A minibinder against a Rhizobium Crp/Fnr family regulator

The binder covered a surface of short strands, with an adjoining loop and helix, on a Crp/Fnr family transcriptional regulator from Rhizobium. Small hydrophobic side chains lay there among polar and acidic ones.

The target sequence was: MENLYLVEAGVVHLVRHQADGNVAVLQRASPGLILAEASVFSSVYHCDGVAVTDVNVTAVPVKLIRRVLRSNPDFAEGWASYLSSQLQQTRKRAEIGSLKTVAARLESWLAWNDGGLPSKGEWKALADDIGVSPEALYRELSKRRISLRDRS

The 91-residue binder began as: MPFFPITISLSREGVLLELGPNLPEDYPVDTFIRFRWRGRRLSVSVRVRRLGRGNRLRVEIRVRDEDGRRERRVSEVVDSREPARIYLPFS

The predicted pose of the binder on its target:
Amino acid sequence: MENLYLVEAGVVHLVRHQADGNVAVLQRASPGLILAEASVFSSVYHCDGVAVTDVNVTAVPVKLIRRVLRSNPDFAEGWASYLSSQLQQTRKRAEIGSLKTVAARLESWLAWNDGGLPSKGEWKALADDIGVSPEALYRELSKRRISLRDRS
Amino acid sequence: MPFFPITISLSREGVLLELGPNLPEDYPVDTFIRFRWRGRRLSVSVRVRRLGRGNRLRVEIRVRDEDGRRERRVSEVVDSREPARIYLPFS
């Protein structure tokens, strides 16, 4: 595959099917993000795009990106800035993933996101962001007396 | 900013391919994307290639339901100097 994809609308995941039959999510791309951007300078094999929603993507040949990077300094600076931002998101996920407890992961996530808990409709996504089950997240929120989970 | 003249939209109704005008000769697209959509596994294949030395492009969209082993396709020839929209509905 010799294209990358700019997500214009919707959400696409880049996934890899592993030898044991599991599926690993390598990248989550929402509007304004580029799927498979790493393929500009390296190969990524056996990866699929999975549309989470209706999507609109712009397909861009990798060869064209390489050409523009060499000939257009403003584009190259923008590309570097974009990659720096994506590196920070990766570091955030790595930091959270290194923590042992749901509580620690949630505190770290909150620190990265201005301390605000998102609305309840977004709590499944929050659980995914910190690498815990929704049930484990809801249990932790209940301990903090902010959970809406029924304890009956 | 570079011109990126090929857009693929996947919706609940189908696949829409939009081509900008005056595609460069070195902008061929031969892509394959798998999607999970409403619990179904779909494969979308888009091919755009220039026919000969003229301004004609062959555009093909194929959508395959991997679970049901069904395939839908459209193939058209369009003028590379003009924008084009190619639509393949799921049903």

Every structure and binding outcome described here was predicted by computation, and none was measured. Each mutant carried two substitutions in the binder and was compared with the parent sequence, the best design up to that point.

The first mutant had tryptophan in place of Phe4 and threonine in place of Asp30, and it came out behind in the prediction. Phe4, in a loop, had rested against the target's Val60, whereas tryptophan found no lasting partner. Thr30 gained a backbone hydrogen bond to the target's Asn3, and the binder's Phe3 moved against Val60 and Ile65 of the target, but these gains evidently fell short.

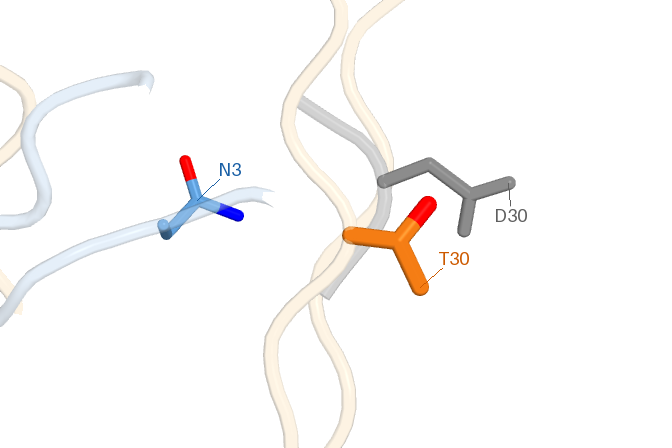
Threonine in place of Asp30 near the target's Asn3, with the old side chain gray, the new one orange and target residues blue. Each close-up shows one of several predicted models, with close polar atoms joined by dashes; a bond that most other predictions lack is treated as absent in the text.

With phenylalanine in place of Leu10 and tyrosine in place of Phe32, the modelled interaction got weaker. Phe10 kept leucine's backbone hydrogen bond and packing with the target's Val55, while Tyr32 only grazed the target's Asn3 and Tyr5. The contacts did not explain the decline.

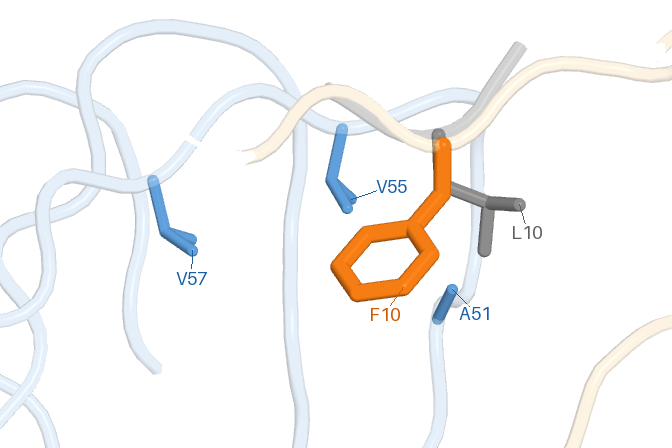
Phenylalanine in place of Leu10, with the target's Ala51, Val55 and Val57.

Phenylalanine in place of Leu10, now with tyrosine in place of Arg36, came out far behind in the prediction. The binder could not be placed reliably. Arg36 had lain against the target's Val50, and since Phe10 had allowed docking before, the ring at 36 may have added to the trouble.

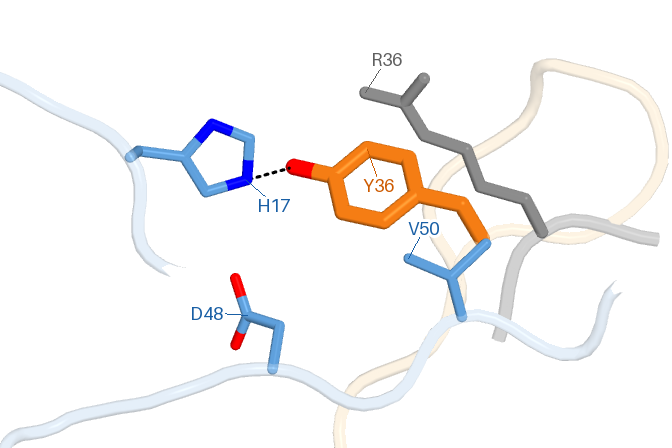
Tyrosine in place of Arg36, with the target's His17, Asp48 and Val50.

Lysine in place of Ile8 and isoleucine in place of Arg12 made the modelled interaction much weaker, leaving no dependable arrangement. Ile8, in the binder's first strand, had paired backbones with the target's Val57, while Arg12 had merely brushed the target's Asp54. A charge beside that hydrophobic valine was a plausible cause.

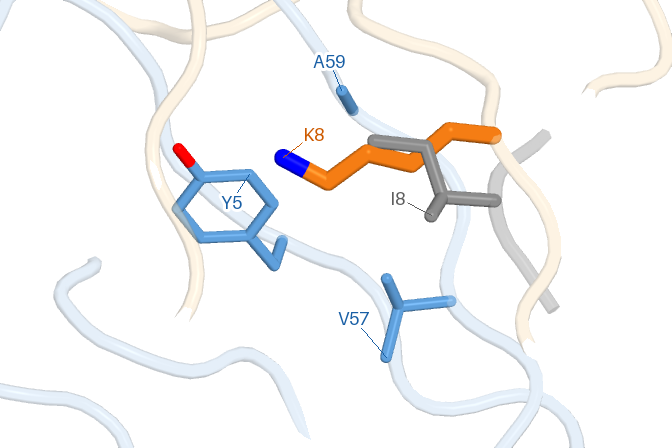
Lysine in place of Ile8, laid onto the parent's pose, with the target's Tyr5, Val57 and Ala59.

The next mutant, with methionine in place of Pro2 and asparagine in place of Arg38, fell behind in the prediction. Neither loop position held a persistent target contact before or after, so the contacts offered no reason.

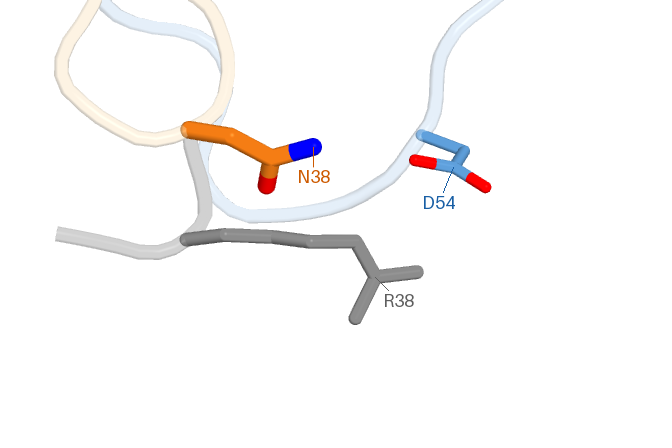
Asparagine in place of Arg38, with the target's Asp54.

Aspartate in place of Phe4, together with methionine in place of Tyr27, weakened the modelled interaction. Like tryptophan, aspartate lost the target's Val60. Tyr27 had hydrogen-bonded to the backbone of the target's Ala59 and leaned against its Pro61 and Leu64, and methionine kept only Pro61. Either loss could have mattered.

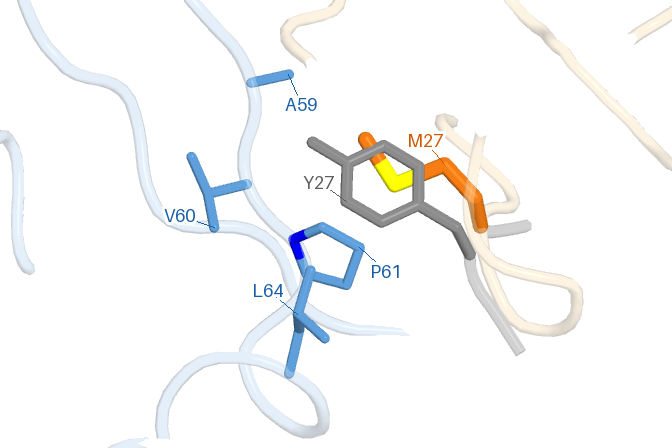
Methionine in place of Tyr27, with the target's Ala59, Val60, Pro61 and Leu64.

Histidine in place of Ile8 and tyrosine in place of Ser11 left the mutant far behind in the prediction, with its docking uncertain. Ser11 had scarcely reached the target's Asp54, so suspicion fell more on position 8, where a polar side chain again stood beside the target's Val57.

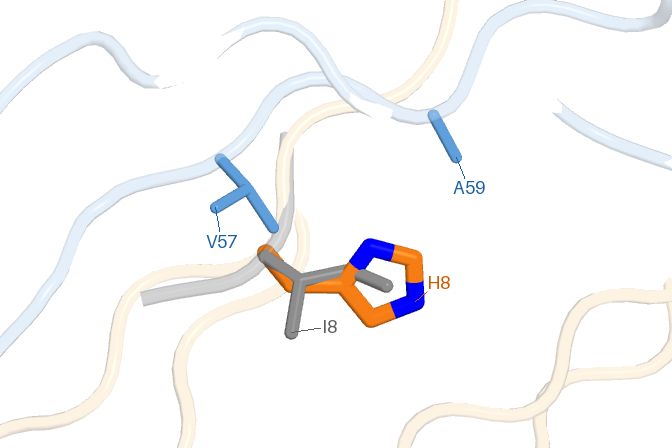
Histidine in place of Ile8, with the target's Val57 and Ala59.

With proline in place of Ile6 and tyrosine in place of Arg34, the mutant came out ahead in the prediction and became the parent sequence. Pro6 kept the backbone hydrogen bond to the target's Ala59. Arg34, in the third strand, had formed a salt bridge with the target's Asp48. Tyrosine instead lay against the target's Asp48 and Val50 and paired backbones with its Gly49 and Ala51. The binder shifted, bringing its Thr7, Tyr27 and Pro28 into new contacts with the target's Thr58, Ala59 and Asn3, respectively. The added strand pairing probably helped, although neither substitution was tested alone.

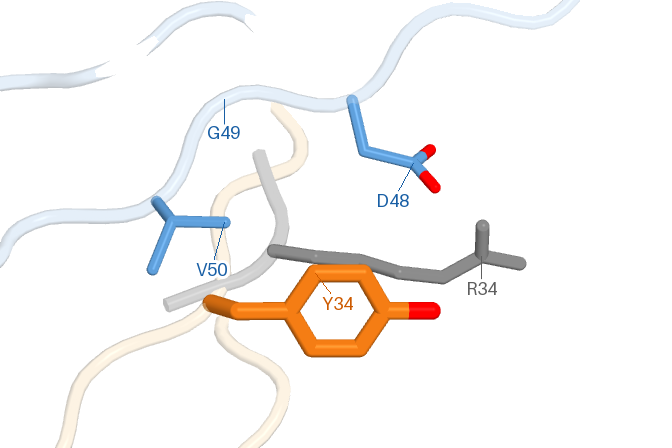
Tyrosine in place of Arg34, with the target's Asp48, Gly49 and Val50.

Alanine in place of Tyr27 and leucine in place of Thr31 left the modelled interaction about unchanged, and the parent was kept. Alanine lost the target's Ala59 and hardly reached its Pro61, while Leu31 still touched the target's Tyr5 and made a backbone hydrogen bond to it. Either the ring at 27 was dispensable or leucine compensated.

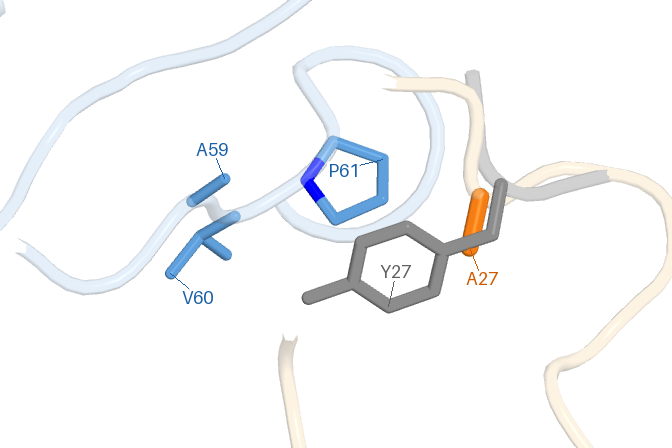
Alanine in place of Tyr27, with the target's Ala59, Val60 and Pro61.

The modelled interaction got much weaker with tryptophan in place of Thr7 and histidine in place of Ser9. No trustworthy complex emerged. Thr7 had sat against the target's Thr58 and Ser9 had hydrogen-bonded to its Asn56, so two rings may have crowded the paired strands.

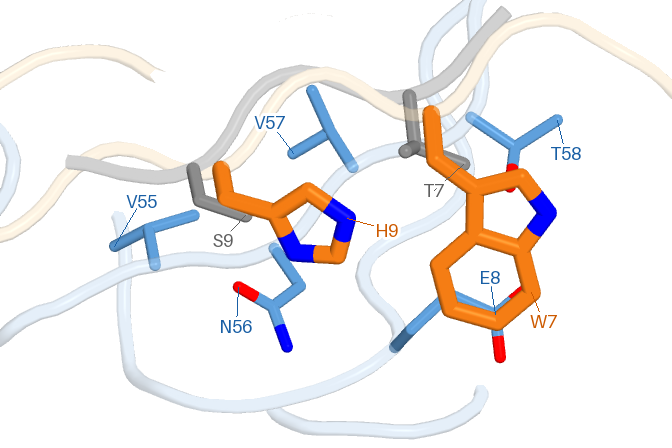
Tryptophan in place of Thr7 and histidine in place of Ser9, with the target's Glu8 and Val55 through Thr58.

Proline in place of Arg36 and isoleucine in place of Val46 strengthened the modelled interaction, and both were carried into a new parent sequence. Position 36 only skimmed the target's Ala51 before and after, position 46 stayed off the interface, and the binder's Ile33 lost the target's Val12. The contacts did not account for the gain, which may have arisen within the binder's fold.

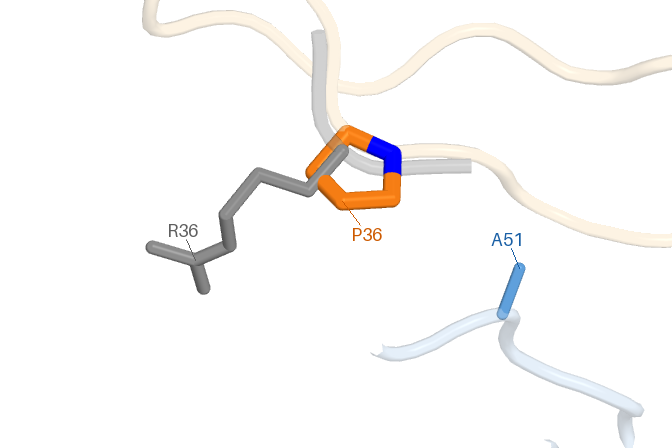
Proline in place of Arg36, with the target's Ala51.

A mutant with tyrosine in place of Ile8 and valine in place of Thr31 came out behind in the prediction. Tyr8 kept the backbone pairing and added packing against the target's Tyr5 and Val57. Val31 still touched that Tyr5 but lost the hydrogen bond that threonine and leucine had each made, which possibly outweighed the extra packing.

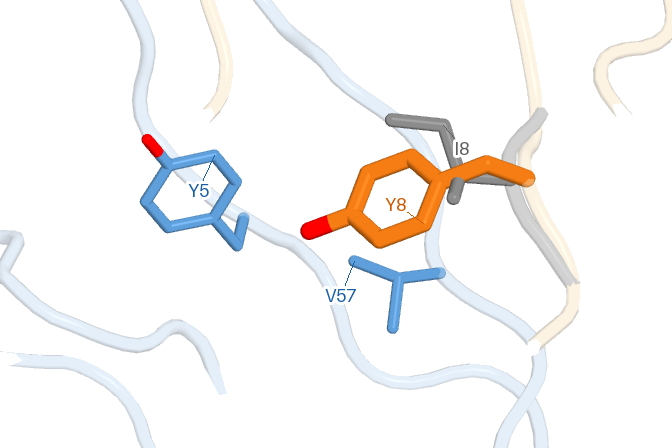
Tyrosine in place of Ile8, with the target's Tyr5 and Val57.

Arginine in place of Pro6 and lysine in place of Leu10 put the mutant far behind in the prediction, without a credible docked position. The parent's residues had bonded to the backbones of the target's Ala59 and Val55. Long, charged side chains probably suited these nonpolar neighbours poorly.

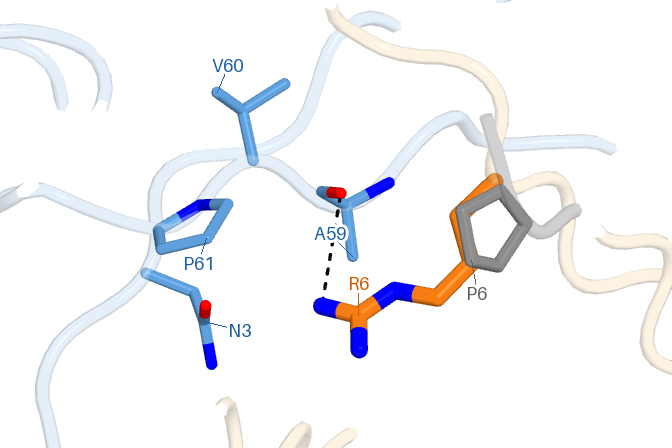
Arginine in place of Pro6, with the target's Asn3, Ala59, Val60 and Pro61.

Valine in place of Ile8 and tryptophan in place of Tyr27 gave a weaker modelled interaction. Val8 preserved the pairing with the target's Val57. Trp27 kept the hydrogen bond to the target's Ala59 and the contacts with its Pro61 and Leu64, but no longer packed against Ala59. Such small differences left the cause unclear.

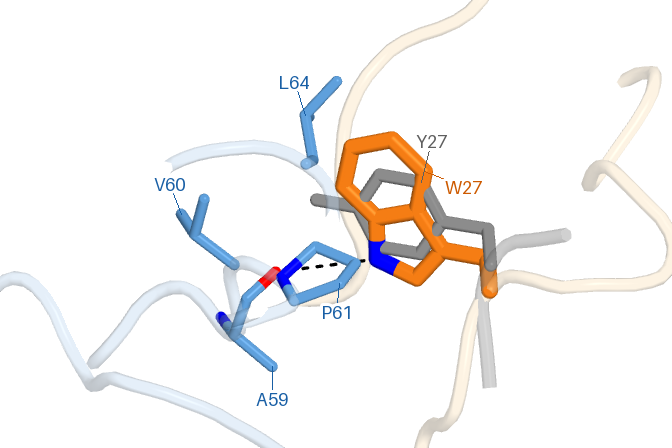
Tryptophan in place of Tyr27, with the target's Ala59, Val60, Pro61 and Leu64.

With histidine in place of Tyr34 and tyrosine in place of Phe35, the mutant drew roughly level in the prediction, and the parent stayed. His34 reproduced tyrosine's contacts, suggesting that either ring could serve. Tyr35 traded packing against the target's Ala51 for a hydrogen bond to its Asp54.

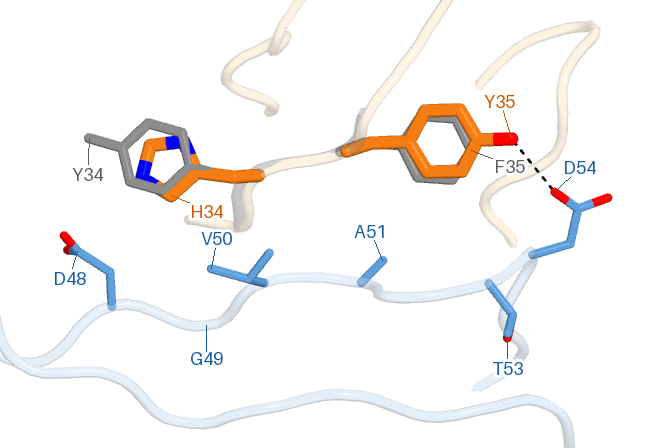
Histidine in place of Tyr34 and tyrosine in place of Phe35, with the target's Asp48 through Ala51, Thr53 and Asp54.

Alanine in place of Ser11 and arginine in place of Ile33 greatly weakened the modelled interaction. Ala11 settled against the target's Asp54. Ile33 had covered the target's Gly49, Val50 and Ala51, whereas arginine formed a salt bridge with its Asp48 and a backbone bond with Gly49. The binder's Pro28, Asp30 and Thr31 lost hydrogen bonds to the target's Asn3 and Tyr5, suggesting that the strand had been pulled out of place.

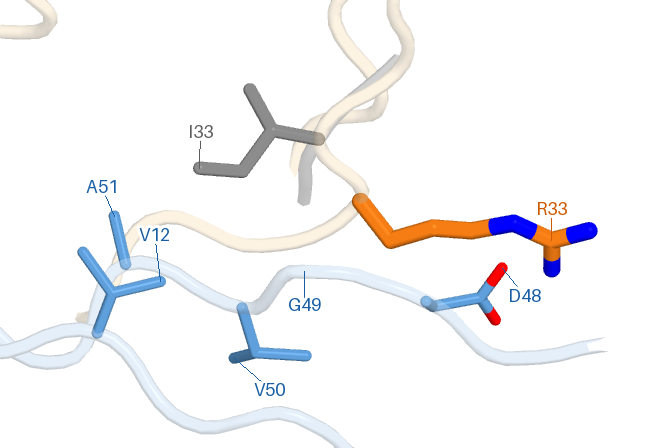
Arginine in place of Ile33, with the target's Val12 and Asp48 through Ala51.

Phenylalanine in place of both Ile8 and Asp30 came out behind in the prediction. Phe8 kept its backbone bond and added packing with the target's Val57. Phe30 lay against the target's Tyr5 and Ala59, giving up aspartate's backbone hydrogen bonds to the target's Asn3 and Tyr5. The binder shifted, and its Pro28 and Thr31 also lost hydrogen bonds, for which the new packing apparently did not compensate.

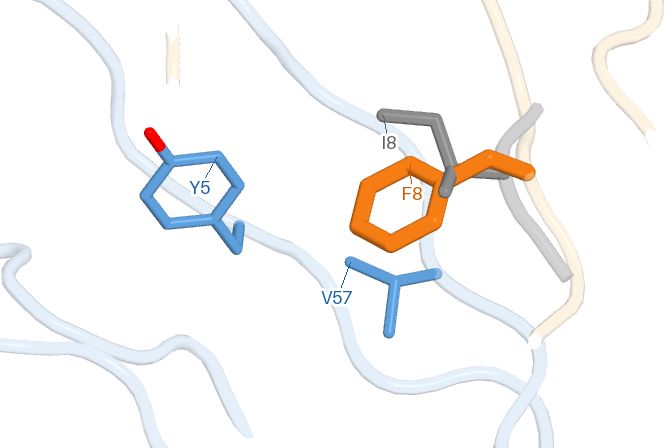
Phenylalanine in place of Ile8, with the target's Tyr5 and Val57.

The best design carried Pro6, Tyr34, Pro36 and Ile46. It came out far ahead of the start in the prediction, with a confidently modelled interface.

Its sequence was: MPFFPPTISLSREGVLLELGPNLPEDYPVDTFIYFPWRGRRLSVSIRVRRLGRGNRLRVEIRVRDEDGRRERRVSEVVDSREPARIYLPFS

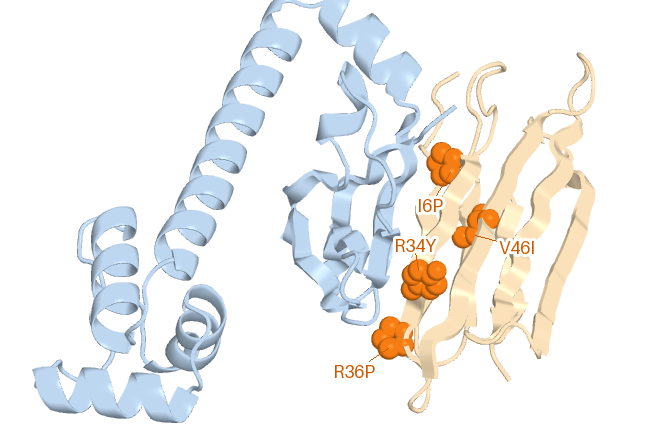
The final complex, with the target pale blue, the binder pale orange and the side chains that differ from the start as orange spheres.

The predictions favored a binder that paired backbones with two target strands. Along one, binder positions 6, 8 and 10 met the target's Ala59, Val57 and Val55, best with nonpolar proline, isoleucine and leucine, while a small serine at 9 bonded to the target's Asn56. Along the other, a hydrophobic isoleucine at 33 and a tyrosine or histidine ring at 34 covered the target's Asp48 through Ala51. Binder positions 28, 30 and 31 supplied hydrogen bonds to the target's Asn3 and Tyr5, and Tyr27 lay against the target's Pro61, although it could be replaced in one pairing.

The predictions disfavored mutants that put charges at binder positions 6, 8 or 10, rings at 7 through 10, or arginine at 33, and those that traded hydrogen bonds to the target's Asn3 and Tyr5 for extra packing. Because substitutions always came in pairs, each of these preferences remained an inference.